Client: The target is the bacterial SMC-Scp complex subunit ScpB.

Target sequence: MQESSQETSNDTVARPEELRLLEALLFASTEPLDEASLAKRMPDGVDIKVALAQLQADYAMRGVNLVKVANKWTFRTAG

Starting minibinder: SEEEEEEIFSAFTLYLSPRFLKKLIEVRKIVEEMEDKGSSPEDVFDFYRRKMRKIIIEAIKEELQN

Here is the predicted structure of the unmutated complex.
Amino acid sequence: MQESSQETSNDTVARPEELRLLEALLFASTEPLDEASLAKRMPDGVDIKVALAQLQADYAMRGVNLVKVANKWTFRTAG
Amino acid sequence: SEEEEEEIFSAFTLYLSPRFLKKLIEVRKIVEEMEDKGSSPEDVFDFYRRKMRKIIIEAIKEELQN
């Protein structure tokens, strides 16, 4: 039984470790990736939509942003 | 080759190895320093991409070739 801290309450949040992996995947990829493709490469139990939203917010005020275009996600420079 | 790299990326699932994670965190710290020093967004993006690709590919090859 995986009785880890399942903070599945009102605010499901991605773990910092999961954000680092998602960040690395998106920067390393040569093409924008949809959520299904990202989820396949992430550990079990990651809520990909939550992780993407948190990562996007983390980069919102920086010169490199996480963006969603045609239901696919990629990093690009602001401007 | 590009085809080989794409097959590598297609065949892996990331995991939370402490050693792998530590490398990711260290790169993030370097990037934050680059930003603090006024590096352009393009330089930051290029650095991140190069380092993340290198780290991920190296980690995947170690897991697949052991």

Consultant: All structures and binding effects discussed here are computed, not measured.

Client: Is the binder swap Glu32Arg an upgrade?

Consultant: No, more of a predicted sidegrade. Glu32, on the binder's second helix, only grazes target Arg62. Arginine rests against that residue but brings two positive charges together, so added contact and repulsion may cancel. The starting design remains the template, the best so far, on which the next step builds.

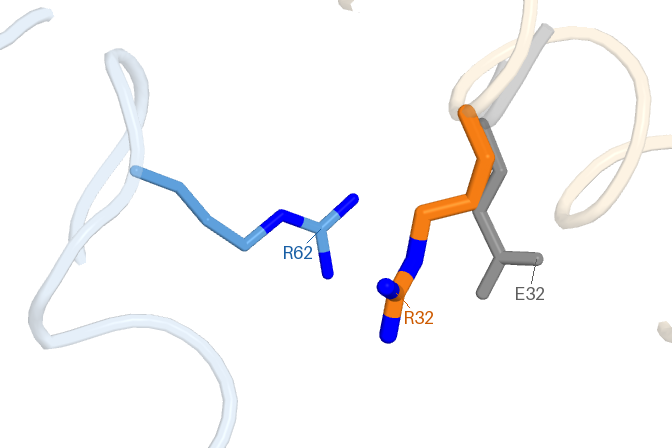
Glu32Arg beside target Arg62, with the old side chain gray, the new one orange and the target blue. The close-ups each come from a single predicted structure, whose polar contacts are dashed; the text counts only contacts that most of the models share.

Client: How would you describe the impact of Ser10Tyr on binding?

Consultant: Negligible, by prediction. Ser10, on the binder's first helix, brushes target Arg41, while tyrosine reaches target Leu33. Binder Arg49 gains hydrogen bonds to the target backbone at Phe27 and Ser29, but binder Phe12 leaves target Leu25. The exchange brings no clear benefit, so serine stays.

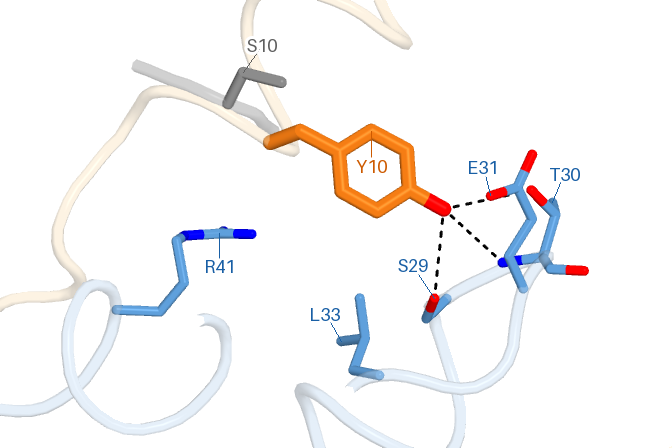
Ser10Tyr with target Ser29, Thr30, Glu31, Leu33 and Arg41.

Client: Tag the Glu32Ala variant as better, worse or a tie.

Consultant: A predicted tie. Alanine gives up the faint contact with target Arg62. Elsewhere, binder Arg28 settles against target Glu23, and binder Phe12 loses target Leu25. With acidic, basic and small side chains faring alike, position 32 seems to contribute little.

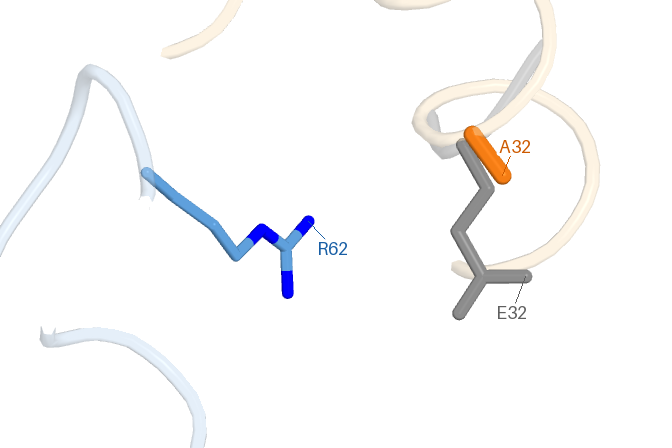
Glu32Ala beside target Arg62.

Client: Suppose Val31Gln were present. Would this become a poorer binder?

Consultant: Yes, a far poorer one in the predictions. Val31, on the binder's second helix, lightly touches target Arg62. Glutamine skims target Glu23, Tyr59 and Arg62 without engaging any firmly. Binder Tyr48 now leans on target Glu23 and loses its hydrogen bond to target Tyr59. The longer, polar side chain may disturb that neighboring network, and valine stays.

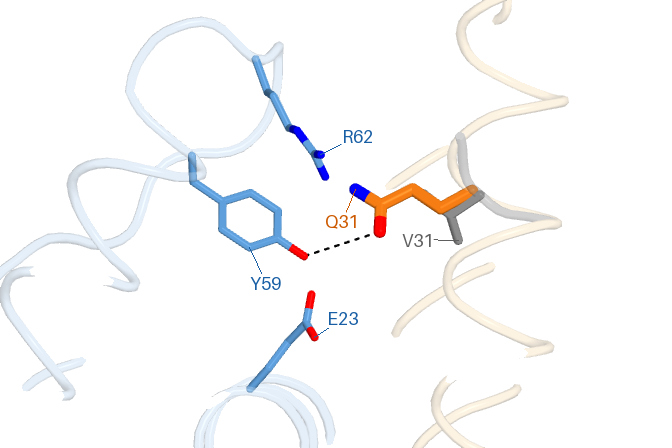
Val31Gln with target Glu23, Tyr59 and Arg62.

Client: Is Phe20Val an upgrade?

Consultant: No, it is modelled as a sidegrade. The ring of Phe20, on the binder's second helix, lies against target Leu21, whereas the shorter valine finds no lasting contact. Binder Ser10 gains a backbone hydrogen bond to target Arg41, and binder Phe12 loses target Leu25. The ring appears dispensable.

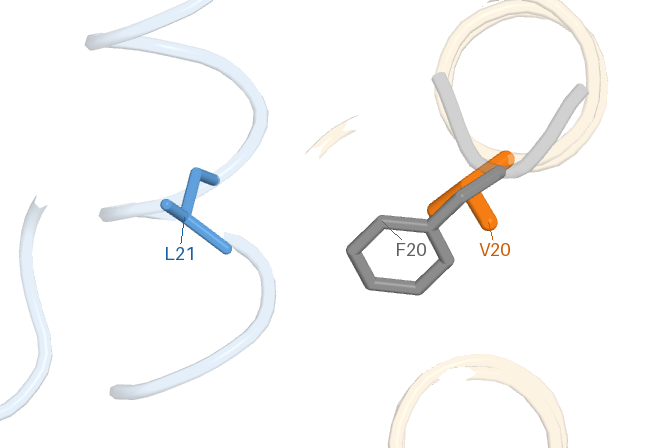
Phe20Val beside target Leu21.

Client: What impact does Phe20Met have on binding?

Consultant: The expected impact is negligible. Methionine is hydrophobic and flexible but only grazes target Leu21, and binder Leu16 loses its hold on that residue too. This again suggests that close packing there matters little. The template is unchanged.

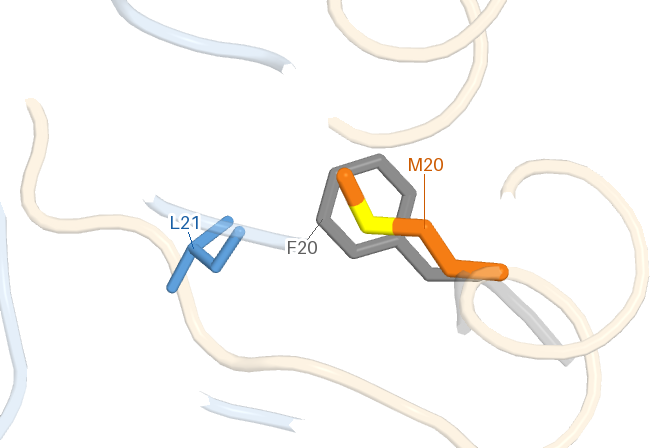
Phe20Met beside target Leu21.

Client: Better, worse or a tie for Leu24Ile?

Consultant: Better, by prediction. Leu24, on the binder's second helix, contacts target Arg20, Leu21 and Ala24, and isoleucine keeps Arg20 and Ala24. Binder Ile56 gains packing against target Leu25 and Ala28, as does binder Arg28 against target Glu23. Meanwhile binder Phe12 and Phe20 release target Leu25 and Leu21, respectively. Isoleucine branches closer to the backbone, which may let the second and third helices sit more snugly on the target. This variant becomes the template.

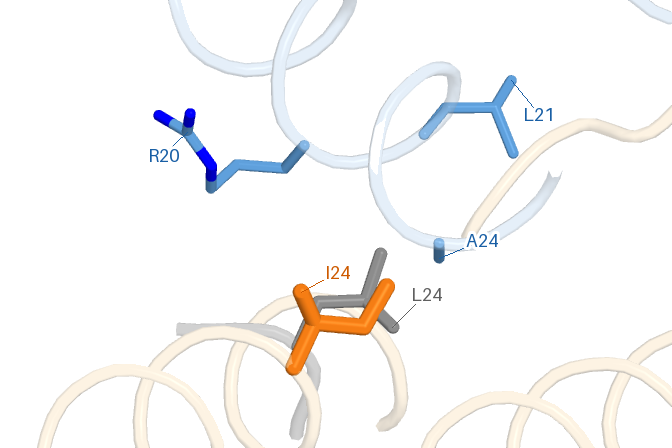
Leu24Ile with target Arg20, Leu21 and Ala24.

Client: Suppose that template carried Arg28Asp. Would it bind more poorly?

Consultant: Yes, it is predicted to be far poorer. Arg28, on the binder's second helix, forms a salt bridge with target Glu23 and lies along target Arg20 despite their shared charge. The aspartate variant cannot be placed reliably on the target, so its contacts are unknown. Plausibly, a short acid both forfeits the bridge and repels Glu23.

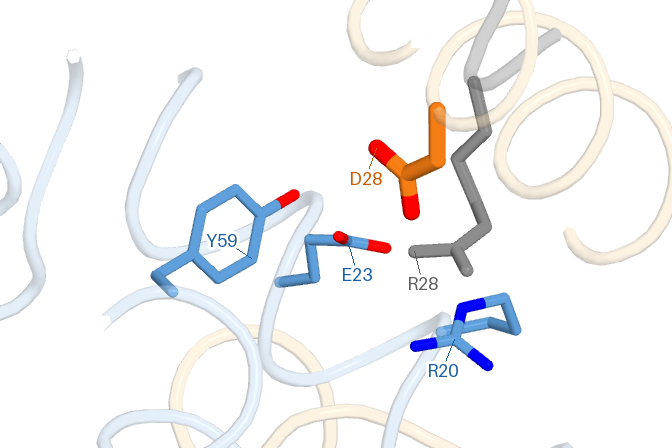
Arg28Asp, overlaid on the template's pose, with target Arg20, Glu23 and Tyr59.

Client: Is Phe45Tyr an upgrade?

Consultant: No, a computed sidegrade. Phe45, on the binder's third helix, sits in a hydrophobic patch formed by target Phe27, Val64 and Phe75. Tyrosine keeps those partners and adds target Thr77. The patch seems to accommodate the hydroxyl without rewarding it, so the swap is not kept.

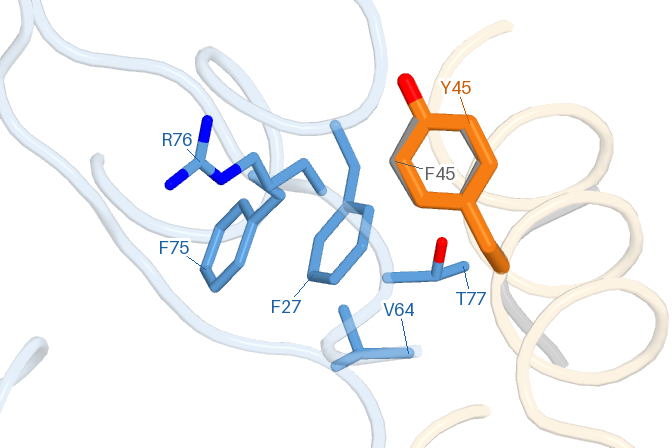
Phe45Tyr with target Phe27, Val64, Phe75, Arg76 and Thr77.

Client: How would you describe the impact of Tyr48Arg?

Consultant: Strongly negative, the predictions say. Tyr48, on the binder's third helix, rests against target Phe27 and Tyr59 and hydrogen-bonds to target Glu23 and Tyr59. Arginine retains all but the Glu23 bond, yet puts a positive charge near target Arg62. Binder Arg28 and Val44 also lose packing against target Glu23 and Val64, respectively, though binder Phe45 gains target Thr77. Repulsion and the missing ring are plausible causes. Tyrosine stays.

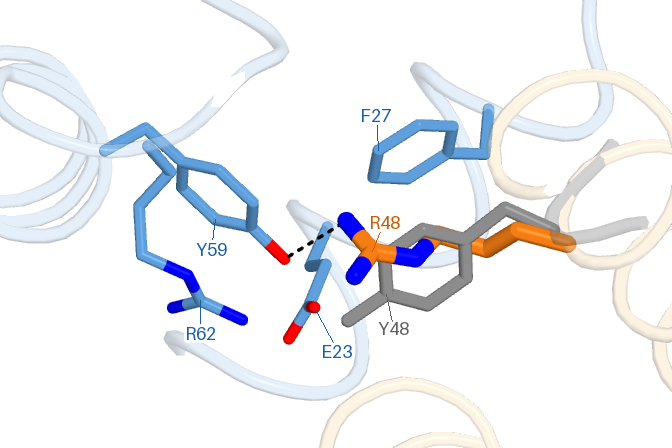
Tyr48Arg with target Glu23, Phe27, Tyr59 and Arg62.

Client: Which tag fits Glu42Asp: better, worse or tie?

Consultant: Tie, as modelled. Glu42, early in the binder's third helix, rests on target Thr77. Aspartate keeps the charge but, being shorter, hardly reaches it. Binder Phe45 picks up contact with that threonine, and the template stands.

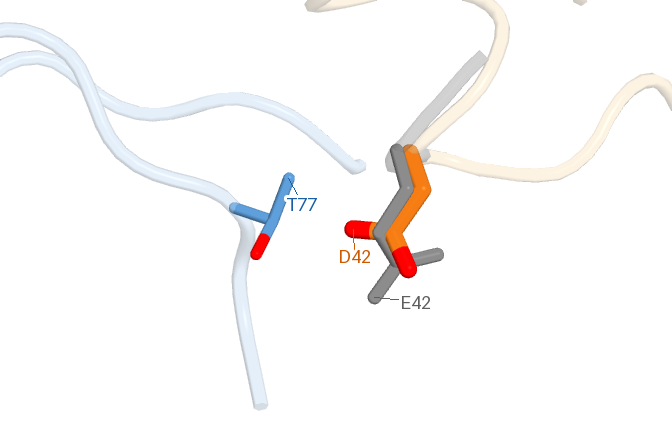
Glu42Asp beside target Thr77.

Client: Would Glu42Arg make this a poorer binder?

Consultant: No, it is expected to be about as good as before. Arginine reverses the charge and only brushes target Thr77. That threonine is uncharged, so there is no salt bridge to lose, which may explain the tolerance.

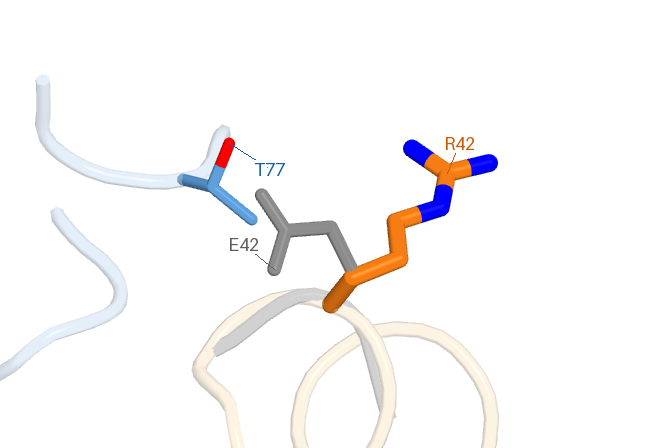
Glu42Arg beside target Thr77.

Client: Is Arg28Thr an upgrade?

Consultant: No, a predicted downgrade. Threonine scarcely reaches target Arg20 and Glu23, and the salt bridge disappears. Binder Ile25 gains contact with target Arg20, apparently too little to compensate. The setback is smaller than with aspartate, consistent with a neutral residue losing the attraction to Glu23 without adding repulsion. Arginine stays.

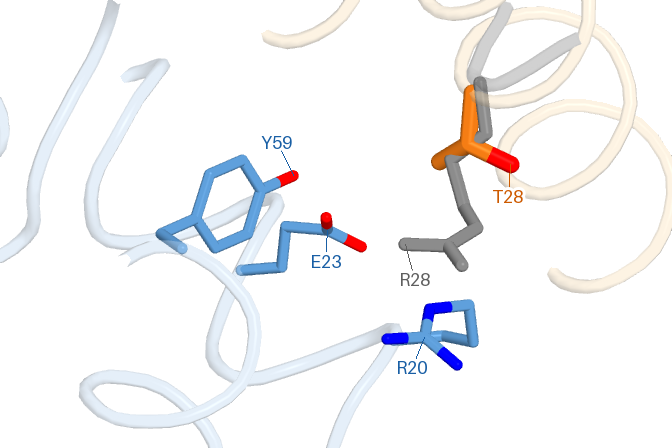
Arg28Thr with target Arg20, Glu23 and Tyr59.

Client: How does Phe45Leu affect binding?

Consultant: Positively, according to the predictions. Leucine keeps the contacts with target Phe27, Val64 and Phe75 and adds target Arg76 and Thr77. Binder Arg49 gains a hydrogen bond to the backbone of target Phe75. Binder Tyr48 loses its bond to target Glu23, so that bond appears expendable. A smaller hydrophobic side chain may seat the third helix better than either aromatic ring. The template now carries Leu24Ile+Phe45Leu.

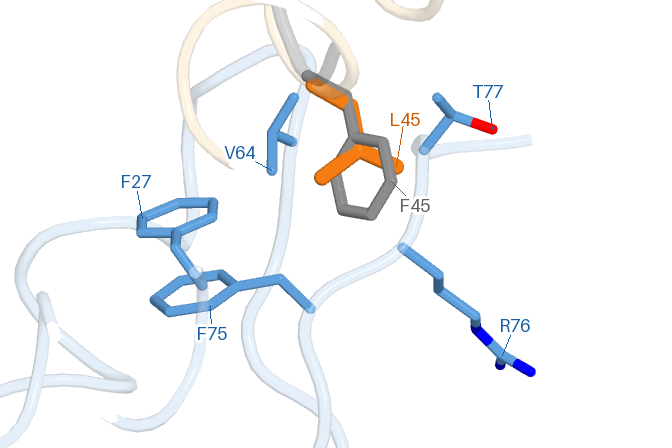
Phe45Leu with target Phe27, Val64, Phe75, Arg76 and Thr77.

Client: Tag the Glu6Asp step: better, worse or tie?

Consultant: A computed tie. In this template, Glu6 on the binder's first helix hydrogen-bonds to Thr30 in a target loop. The shorter aspartate holds no stable contact, which suggests that the bond is worth little.

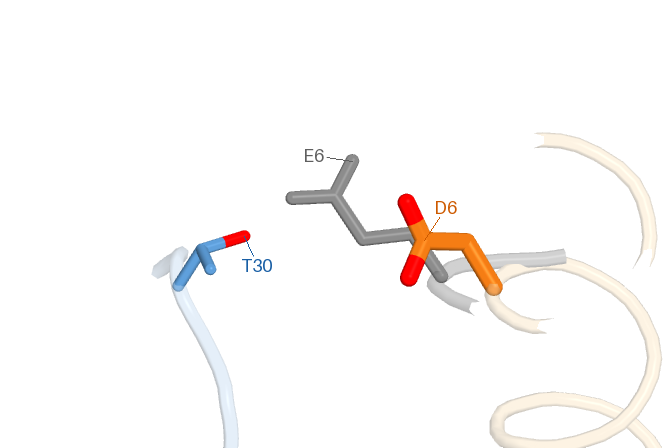
Glu6Asp beside target Thr30.

Client: Suppose Phe9Ile were present. Would binding suffer?

Consultant: No, predicted binding stays about the same. Phe9, on the binder's first helix, covers target Leu25, Ala28 and Ser29 and makes a backbone hydrogen bond to target Arg41. Isoleucine loses the packing but keeps that bond, which needs no particular side chain. The contacts don't explain why the loss costs so little.

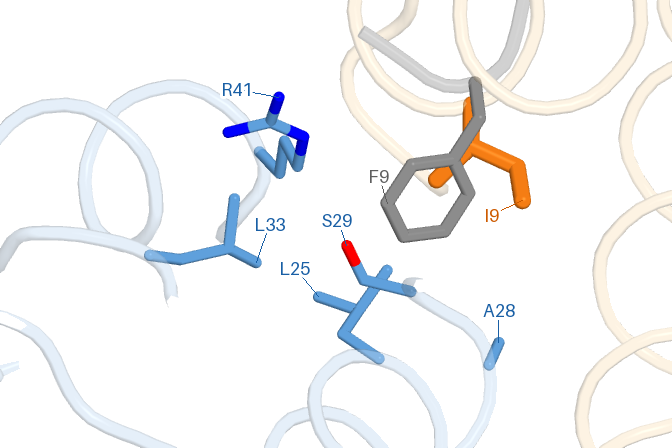
Phe9Ile with target Leu25, Ala28, Ser29, Leu33 and Arg41.

Client: Is Glu6Gln an upgrade?

Consultant: No, a sidegrade in the predictions. Glutamine has glutamate's length without its charge, and trades the hydrogen bond to target Thr30 for glancing contact with target Thr30 and Glu31. As with aspartate, the bond seems optional.

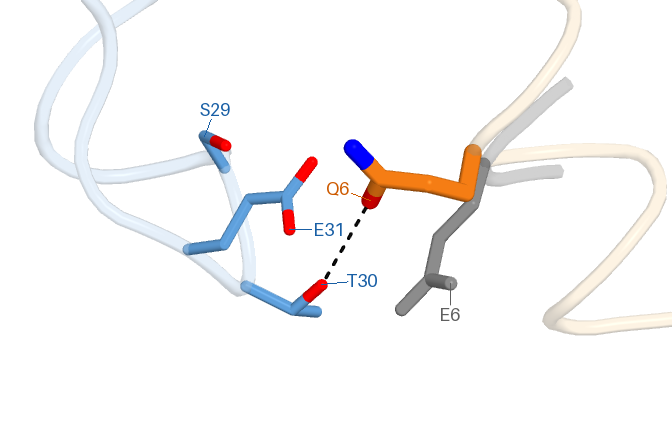
Glu6Gln with target Ser29, Thr30 and Glu31.

Client: How would you describe the impact of Glu42Ala?

Consultant: Negligible, as computed. Alanine removes the charge and most of the side chain, leaving just a light touch on target Thr77. Together with aspartate and arginine, it suggests that binder position 42 is peripheral.

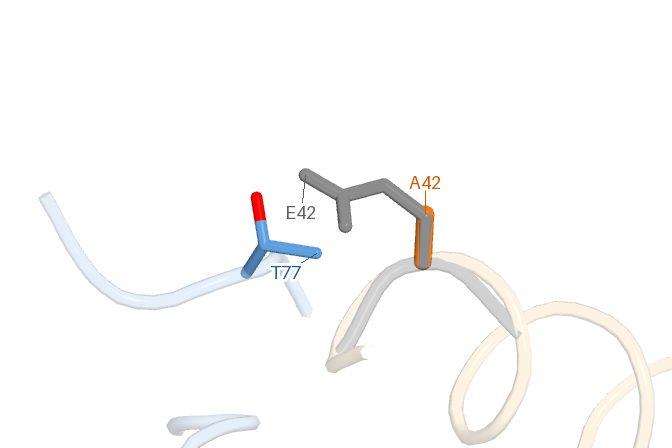
Glu42Ala beside target Thr77.

Client: Is Arg49Lys better, worse or a tie?

Consultant: A predicted tie. Arg49, on the binder's third helix, lies against target Phe27 and hydrogen-bonds to the backbone of target Phe75. Lysine keeps the packing but loses the bond, while binder Leu21 gains contact with target Glu17. A long, basic side chain may be enough here. The template keeps arginine.

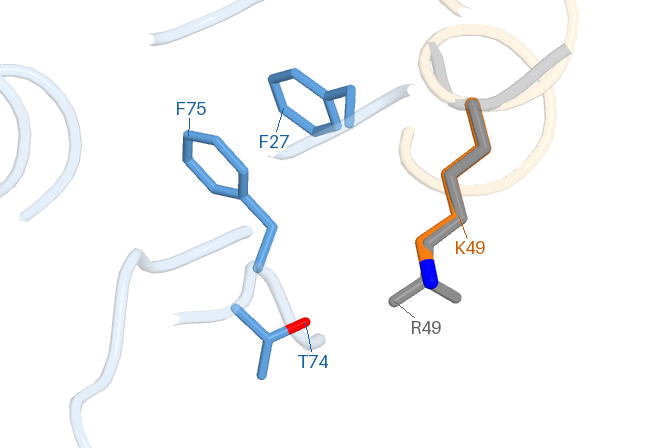
Arg49Lys with target Phe27, Thr74 and Phe75.

Client: Which design comes out best overall?

Consultant: Leu24Ile+Phe45Leu, which is predicted to bind far better than the starting design.

Final sequence: SEEEEEEIFSAFTLYLSPRFLKKIIEVRKIVEEMEDKGSSPEDVLDFYRRKMRKIIIEAIKEELQN

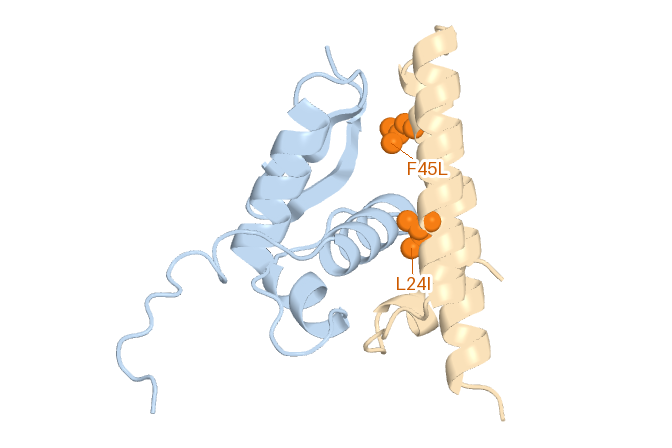
The final complex, with the target pale blue, the binder pale orange and the Leu24Ile+Phe45Leu side chains as orange spheres.

Client: What does this target want from a binder?

Consultant: The predictions favor an interface carried by the binder's second and third helices, where hydrophobic shape seems to count for more than bulk. They prefer isoleucine at 24 against target Arg20 and Ala24, and leucine at 45 in the patch of target Phe27, Val64 and Phe75. Binder Met52 and Ile56 cover the target helix around Ala24, though no swap tests them.

They also favor a long, positive arginine at binder position 28 to pair with target Glu23, tyrosine at 48 against target Phe27 and Tyr59, and a compact valine at 31 beside that network. Binder positions 6, 9, 10, 20, 32, 42 and 49 tolerate the swaps tried, without clear gain. What the predictions disfavor is a short side chain at 28, especially an acidic one, glutamine at 31, and arginine at 48 near target Arg62.